# Stepwise substitution of a nanobody against cytidine deaminase

The target was cytidine deaminase from Bacillota, an enzyme that converts cytidine to uridine. The sequence used may represent a single domain.

Target sequence: MTKQDVQKQLWIQKANEMLTKAYVPYSHFPVGAALVTTDGKIYSGCNIENASYGLSNCAERTAIFKAISEGEREFSYLVITGDTDGPIAPCGACRQVIAEFCPSTMPILLTNKKGDQMETTIASLLPGAFTPEDLIT

Starting nanobody (VHH) sequence: QVQLVESGGGLVQAGGSLRLSCAASGITFINLELAWYRQDPGKQRALVARILIDDTTYYDDSVKGRFTISRDNAKNTVHLQMNSLKPEDTAVYYCNALSDRRRQFYWGQGTQVTVSS

The site consisted largely of target loops, including Phe29, Val31, Thr84, Pro87 to Gly92, and Leu126 to Gly128. Strands contributed hydrophobic residues such as Leu110 and Met118, while helices supplied Glu60, Arg95 and Ala123 to Leu125. Numbering is sequential along each chain and follows no antibody scheme.

All structures and outcomes described here were computational predictions, and none was tested experimentally. Each step was compared with the parent sequence, meaning the best design up to that point.

## 1. p.Leu98Gly and p.Asp100Asn

The variant carrying p.Leu98Gly and p.Asp100Asn, both in CDR3, was predicted to bind the target far worse than the parent sequence. In the parent, Leu98 rested against target Ala89. Binder Asp100 touched target Cys91, hydrogen-bonded to the Gly92 backbone and formed a salt bridge with Arg95. The variant could not be placed reliably and was discarded. Removing a hydrophobic side chain or neutralizing the acid could each have been responsible.

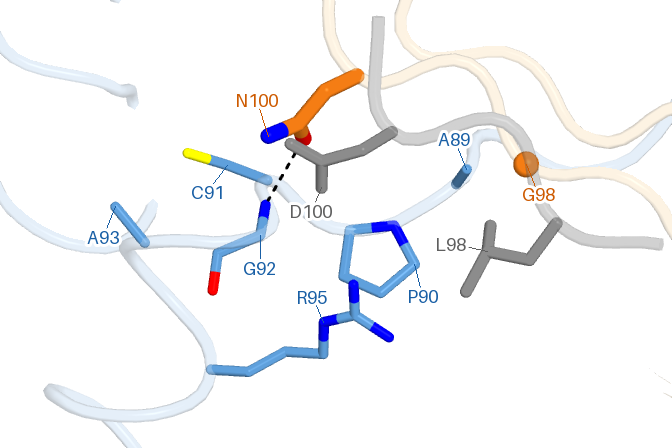
Binder p.Asp100Asn and p.Leu98Gly are shown with old side chains in gray, new ones in orange, and target Ala89 to Ala93 and Arg95 in blue. Throughout, dashed lines are the polar contacts of just the one model drawn; only those that persist from model to model count as bonds in the text.

## 2. p.Tyr58Val and p.Leu98Glu

The pairing of p.Tyr58Val in CDR2 with p.Leu98Glu was of interest because it impaired predicted binding. Binder Tyr58 had lain against target Pro127, and binder Leu98 against target Ala89. No dependable arrangement emerged for the variant, so the parent was retained. Valine offers less surface than an aromatic ring, and glutamate brings charge to a nonpolar contact, so either substitution may have contributed.

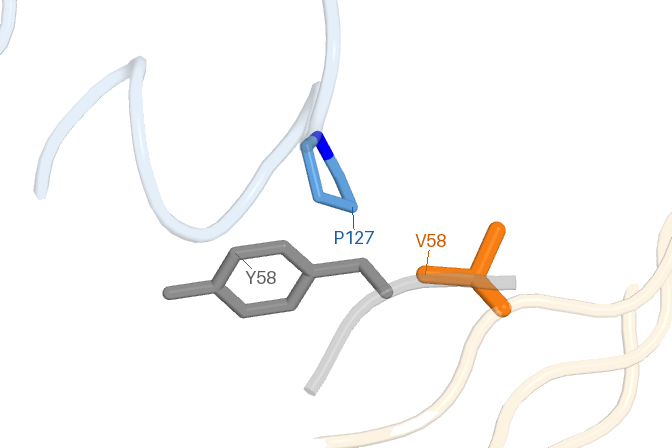
Binder p.Tyr58Val is shown beside target Pro127.

## 3. p.Thr56Ser, p.Asp100Glu and p.Gln104Gly

With p.Thr56Ser, p.Asp100Glu and p.Gln104Gly, predicted binding went down sharply. In the parent, Thr56 had no persistent target contact and Gln104 only grazed target Asp85 and Ala89, whereas Asp100 engaged target Cys91, Gly92 and Arg95. The variant's position on the target was uncertain, and it was not kept. A longer acid might have fitted less well, or glycine might have loosened CDR3.

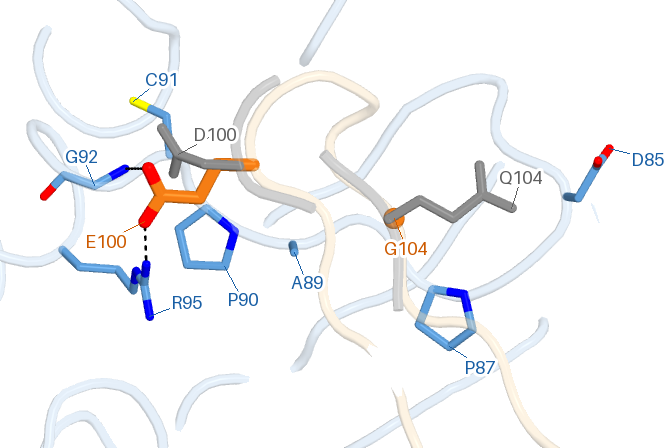
Binder p.Asp100Glu and p.Gln104Gly are shown with target residues including Asp85, Ala89, Gly92 and Arg95.

## 4. p.Tyr58Trp and p.Leu98Met

Of the parent sequence and the variant with p.Tyr58Trp and p.Leu98Met, the better predicted binder was the variant. The partners were unchanged: binder Trp58 met target Pro127, and binder Met98 met target Ala89. The contacts therefore did not explain the gain, although a broader ring or a more flexible hydrophobic chain may have fitted more closely. Both substitutions were carried forward.

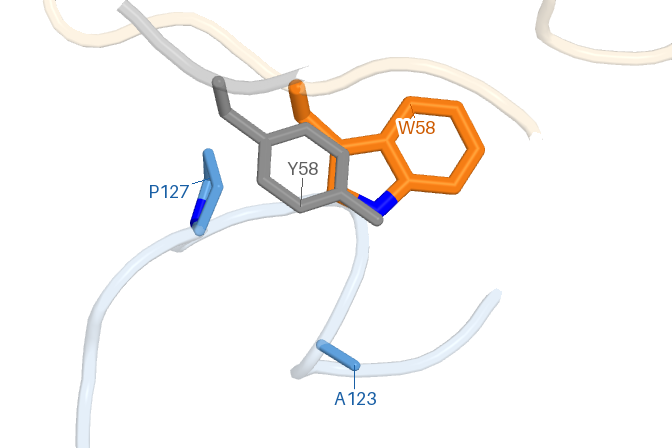
Binder p.Tyr58Trp is shown with target Ala123 and Pro127.

## 5. p.Arg103Phe and p.Phe105Ser

The variant with p.Arg103Phe and p.Phe105Ser in CDR3 was expected to bind much more weakly than its parent. Binder Arg103 had formed a salt bridge with target Glu60, hydrogen-bonded to the Ala89 backbone, and lain among Phe29, Ile88, Pro90 and Cys91. Binder Phe105 had covered a hydrophobic patch of target Ile88, Ala89, Leu110 and Met118.

The variant yielded no reliable complex and was dropped. Phenylalanine cannot form the ion pair and serine offers little nonpolar surface, making both plausible causes.

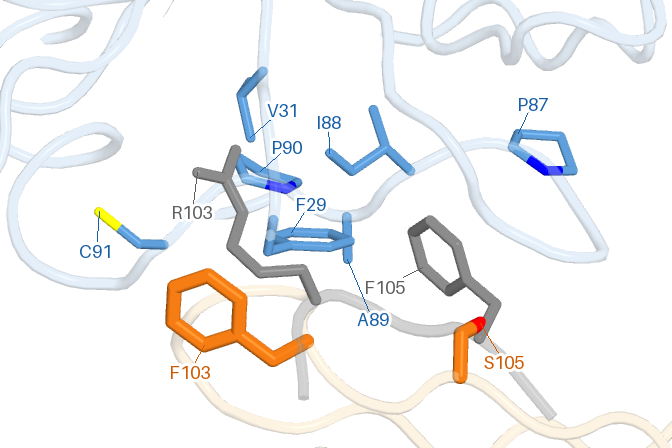
Binder p.Arg103Phe and p.Phe105Ser are overlaid on the earlier design's pose, with target Phe29, Val31 and Pro87 to Cys91.

## 6. p.Leu52Thr, p.Asp100Phe and p.Gln104Arg

The combination of p.Leu52Thr, p.Asp100Phe and p.Gln104Arg merited attention because it improved predicted binding. In CDR2, Thr52 kept the contact that leucine had made with target Pro127. Binder Phe100 gave up the aspartate's salt bridge and hydrogen bond but spread across target Pro90, Cys91, Gly92, Arg95 and Leu126. Binder Arg104 settled against target Phe29 and Thr84, whereas glutamine had only brushed the surface. Elsewhere, binder Arg50 and Met98 reached target Leu125, and binder Thr56 reached target Gly128.

Broader packing may have outweighed the lost polar interactions, but no single substitution could be credited. All three entered the parent sequence.

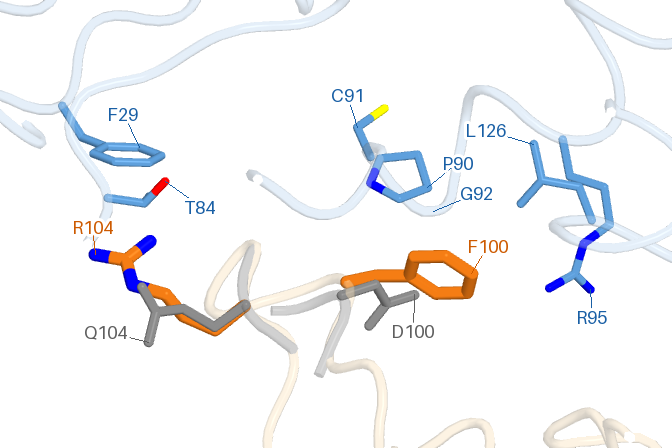
Binder p.Asp100Phe and p.Gln104Arg are shown with target Phe29, Thr84, Pro90 to Gly92, Arg95 and Leu126.

## 7. p.Trp58Tyr, p.Phe100Asp and p.Arg104Gln

When p.Trp58Tyr, p.Phe100Asp and p.Arg104Gln restored three starting residues, computed binding fell steeply. Binder Asp100 regained its bonds to target Gly92 and Arg95 but lacked the ring's contacts with Pro90 and Leu126. Binder Gln104 kept target Thr84 and lost Phe29. Binder Tyr58 still met target Pro127, although its CDR2 neighbours Thr52 and Thr56 lost their contacts with that loop. The recovered salt bridge apparently did not compensate for the reduced packing, and the parent was retained.

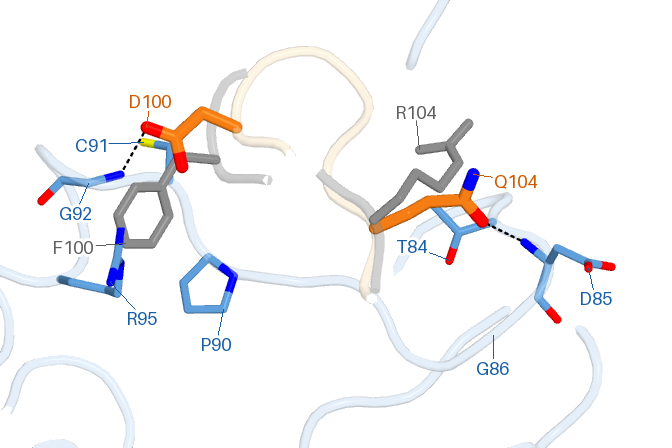
Binder p.Phe100Asp and p.Arg104Gln are shown with target Thr84 to Gly86, Pro90 to Gly92 and Arg95.

## 8. p.Thr56Ile, p.Arg104Thr and p.Phe105Ile

Between the parent sequence and the variant with p.Thr56Ile, p.Arg104Thr and p.Phe105Ile, the better predicted binder was the parent, by a wide margin. Binder Ile56 lost the threonine's contacts with target Pro127 and Gly128, and binder Thr104 touched target Gly86 instead of Phe29 and Thr84. Binder Ile105 stayed on the hydrophobic patch and added packing and a backbone hydrogen bond with target Pro87.

The nanobody also shifted. Its framework residues Tyr37 and Trp107 met target Met118, while its Thr52, Trp58 and Phe100 lost contact with target Pro127, Ser124 and Gly92, respectively. The new contacts seemed not to make up for the displaced ones, and the variant was set aside.

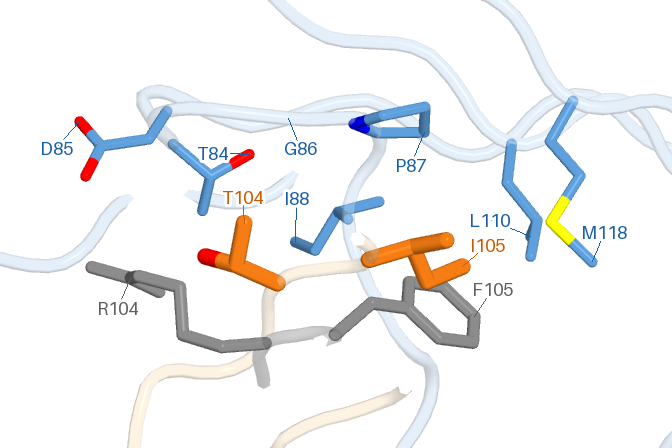
Binder p.Phe105Ile and p.Arg104Thr are shown with target Thr84 to Ile88, Leu110 and Met118.

## 9. p.Asn31His, p.Trp58Tyr and p.Phe100Glu

The variant combining p.Asn31His, p.Trp58Tyr and p.Phe100Glu was modelled as binding far worse than its parent. Position 31 in CDR1 made no lasting target contact with either side chain. Binder Tyr58 retained target Pro127 but not Ser124. Binder Glu100 bonded to target Arg95 and the Gly92 backbone, yet no longer packed against Pro90, Cys91 or Leu126.

The parent was kept. As in step 7, the result suggested a preference for broad aromatic surfaces, but positions 58 and 100 had again changed together.

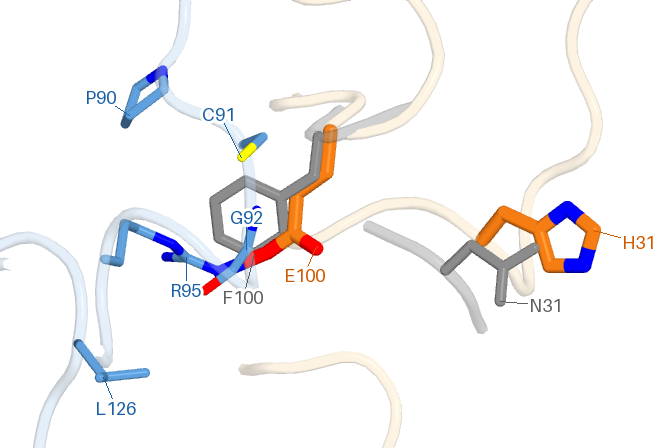
Binder p.Phe100Glu and p.Asn31His are shown with target Pro90 to Gly92, Arg95 and Leu126.

## 10. p.Trp58Ser

The substitution p.Trp58Ser was informative because it greatly impaired predicted binding. Binder Trp58 had lain against target Ser124 and Pro127, whereas serine scarcely reached Pro127. Binder Leu47 and Arg50 also lost packing against target Ser124 and Leu125, respectively. Aromatic rings often stack well on proline, and this isolated change suggested that a large ring both covered Pro127 and supported nearby contacts. Tryptophan was retained.

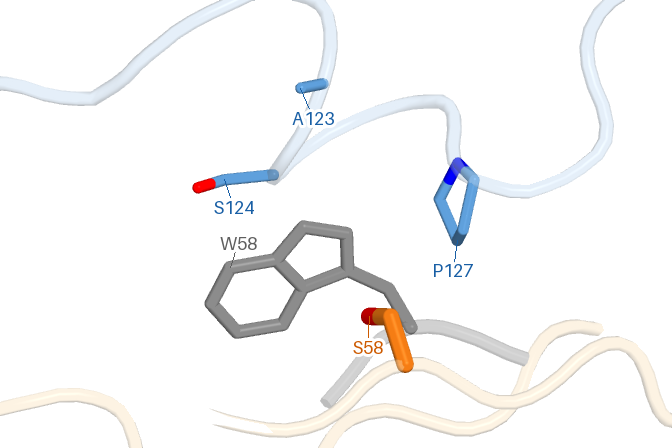
Binder p.Trp58Ser is shown with target Ala123, Ser124 and Pro127.

## 11. p.Glu33Thr and p.Phe105Val

With p.Glu33Thr and p.Phe105Val, expected binding dropped substantially. Glu33 in CDR1 had formed a salt bridge with target Arg95, while threonine found no stable partner. Binder Val105 kept target Ala89 and Met118 but fell short of Ile88 and Leu110. Surrounding contacts were rearranged, with binder Arg50, for example, gaining a hydrogen bond to target Ser124 and losing Pro127. The missing charge, the smaller hydrophobic side chain or both may have caused the decline, and neither substitution was kept.

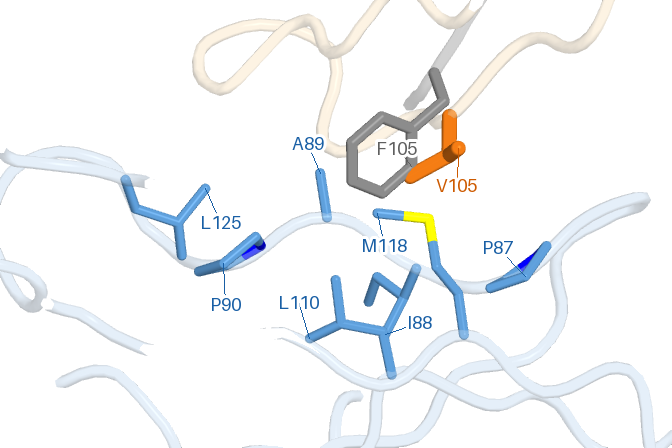
Binder p.Phe105Val is shown with target Pro87 to Pro90, Leu110, Met118 and Leu125.

## 12. p.Glu33Asn

Of the parent sequence and the p.Glu33Asn variant, the parent was by far the better predicted binder. Binder Asn33 lacked the salt bridge with target Arg95 and only skimmed Leu125. Binder Arg50, Phe100 and Phe105 also lost contact with target Leu125, Arg95 and Ile88, respectively. A neutral amide was probably a poor replacement for a negative charge facing arginine, and the substitution was discarded.

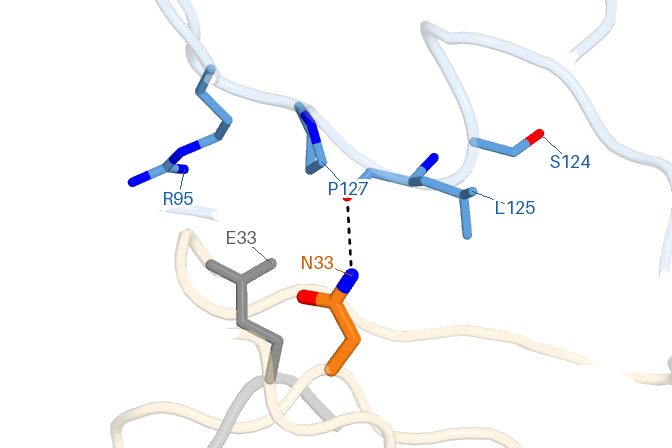
Binder p.Glu33Asn is shown with target Arg95, Ser124, Leu125 and Pro127.

## 13. p.Glu33Asp and p.Arg103Asn

The variant with p.Glu33Asp and p.Arg103Asn was predicted to bind much less well than its parent. Aspartate shortened the acid that had paired with target Arg95. Asparagine removed the charge that had paired with target Glu60, along with much of the side chain that had contacted Phe29, Val31, Ile88, Pro90 and Cys91. No trustworthy placement was obtained, and this step alone could not separate the two effects. The parent was unchanged.

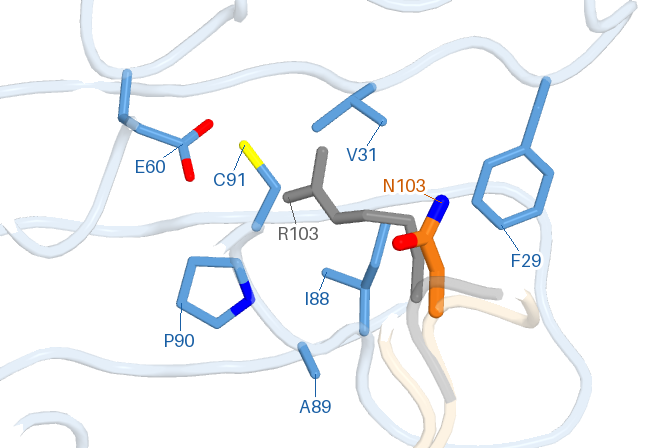
Binder p.Arg103Asn is shown with target Phe29, Val31, Glu60 and Ile88 to Cys91.

## 14. p.Arg103Leu and p.Arg104Trp

The pair p.Arg103Leu and p.Arg104Trp was notable because it severely weakened predicted binding. Both binder arginines had touched target Phe29, with Arg103 also bridging to target Glu60 and Arg104 resting on target Thr84. The variant had no well-defined binding orientation and was not carried forward. Hydrophobic bulk apparently could not replace the charge or shape of at least one arginine.

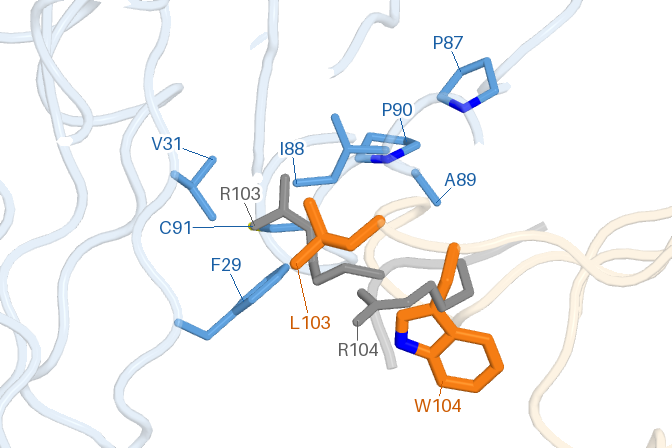
Binder p.Arg103Leu and p.Arg104Trp are overlaid on the earlier design's pose, with target Phe29, Val31 and Pro87 to Cys91.

## 15. p.Arg103Leu

With p.Arg103Leu alone, predicted binding went down sharply. The complex again could not be modelled with confidence, so replacing this arginine was sufficient for a large loss. Arginine probably suited the site because its long aliphatic stem could lie among nonpolar target residues while its charged tip reached target Glu60. Leucine, like the phenylalanine and asparagine tried earlier, could not do both. Binder Arg103 was retained.

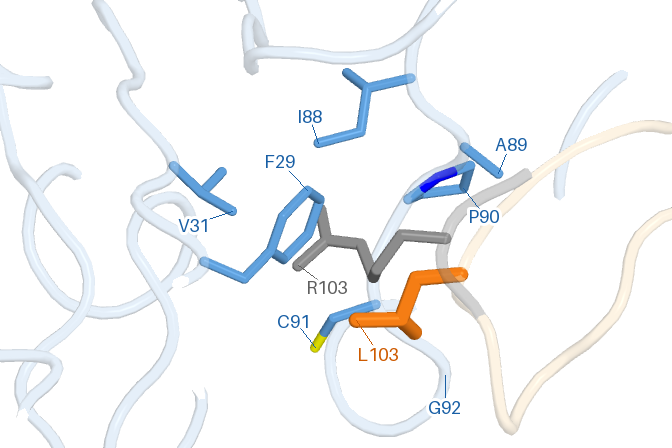
Binder p.Arg103Leu is overlaid on the earlier design's pose, with target Phe29, Val31 and Ile88 to Gly92.

## 16. p.Glu33Asp

Between the parent sequence and the p.Glu33Asp variant, the better predicted binder was the variant. Binder Asp33 preserved the salt bridge with target Arg95. Binder Phe105 gained contact with target Leu125, while binder Phe100 no longer touched Arg95. The shorter acid may have held the ion pair with less flexibility, and the contrast with similarly sized asparagine pointed to the importance of charge. The result also implicated p.Arg103Asn in the loss at step 13. Aspartate was adopted.

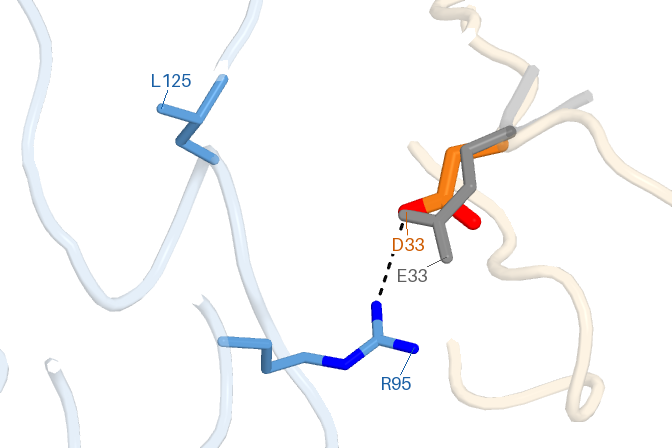
Binder p.Glu33Asp is shown with target Arg95 and Leu125.

## Final design and target preferences

The best design came from step 16 and was predicted to bind far better than the starting nanobody, with a confidently modelled interface. It carried p.Glu33Asp, p.Leu52Thr, p.Tyr58Trp, p.Leu98Met, p.Asp100Phe and p.Gln104Arg.

Final sequence: QVQLVESGGGLVQAGGSLRLSCAASGITFINLDLAWYRQDPGKQRALVARITIDDTTWYDDSVKGRFTISRDNAKNTVHLQMNSLKPEDTAVYYCNAMSFRRRRFYWGQGTQVTVSS

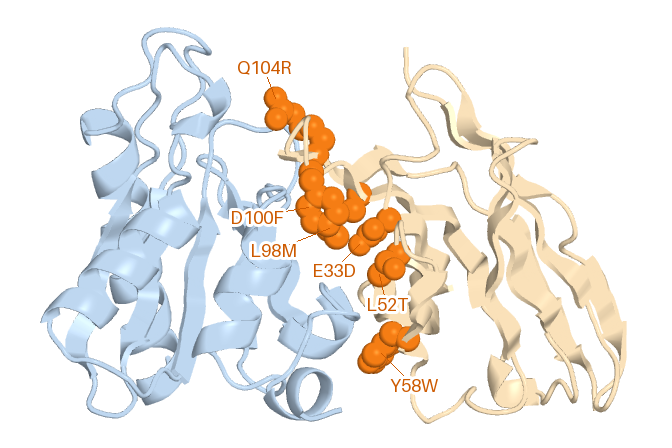
The whole final complex is shown with the target in pale blue, the binder in pale orange, and side chains that differ from the start as orange spheres.

Single substitutions gave the clearest guidance. The predictions favored arginine at binder position 103, reaching target Glu60 alongside the Ile88 to Cys91 loop. They also favored an acid at binder position 33, preferably aspartate, facing target Arg95, and a large aromatic ring at binder position 58 over target Ser124 and Pro127.

Support for other positions came only from combined substitutions. The favored designs placed binder Phe100 across target Pro90 to Gly92 and Leu126, and binder Phe105 on the patch around target Leu110 and Met118. They also set binder Met98 against target Ala89, binder Arg104 against target Phe29 and Thr84, and binder Thr52 and Thr56 beside target Pro127.

The predictions disfavored neutral residues at binder positions 33 and 103 and a small side chain at 58. Less conclusively, they also weighed against shrinking binder Phe105, placing glycine or glutamate at 98, and exchanging the ring at 100 for an acid, even when that restored a salt bridge.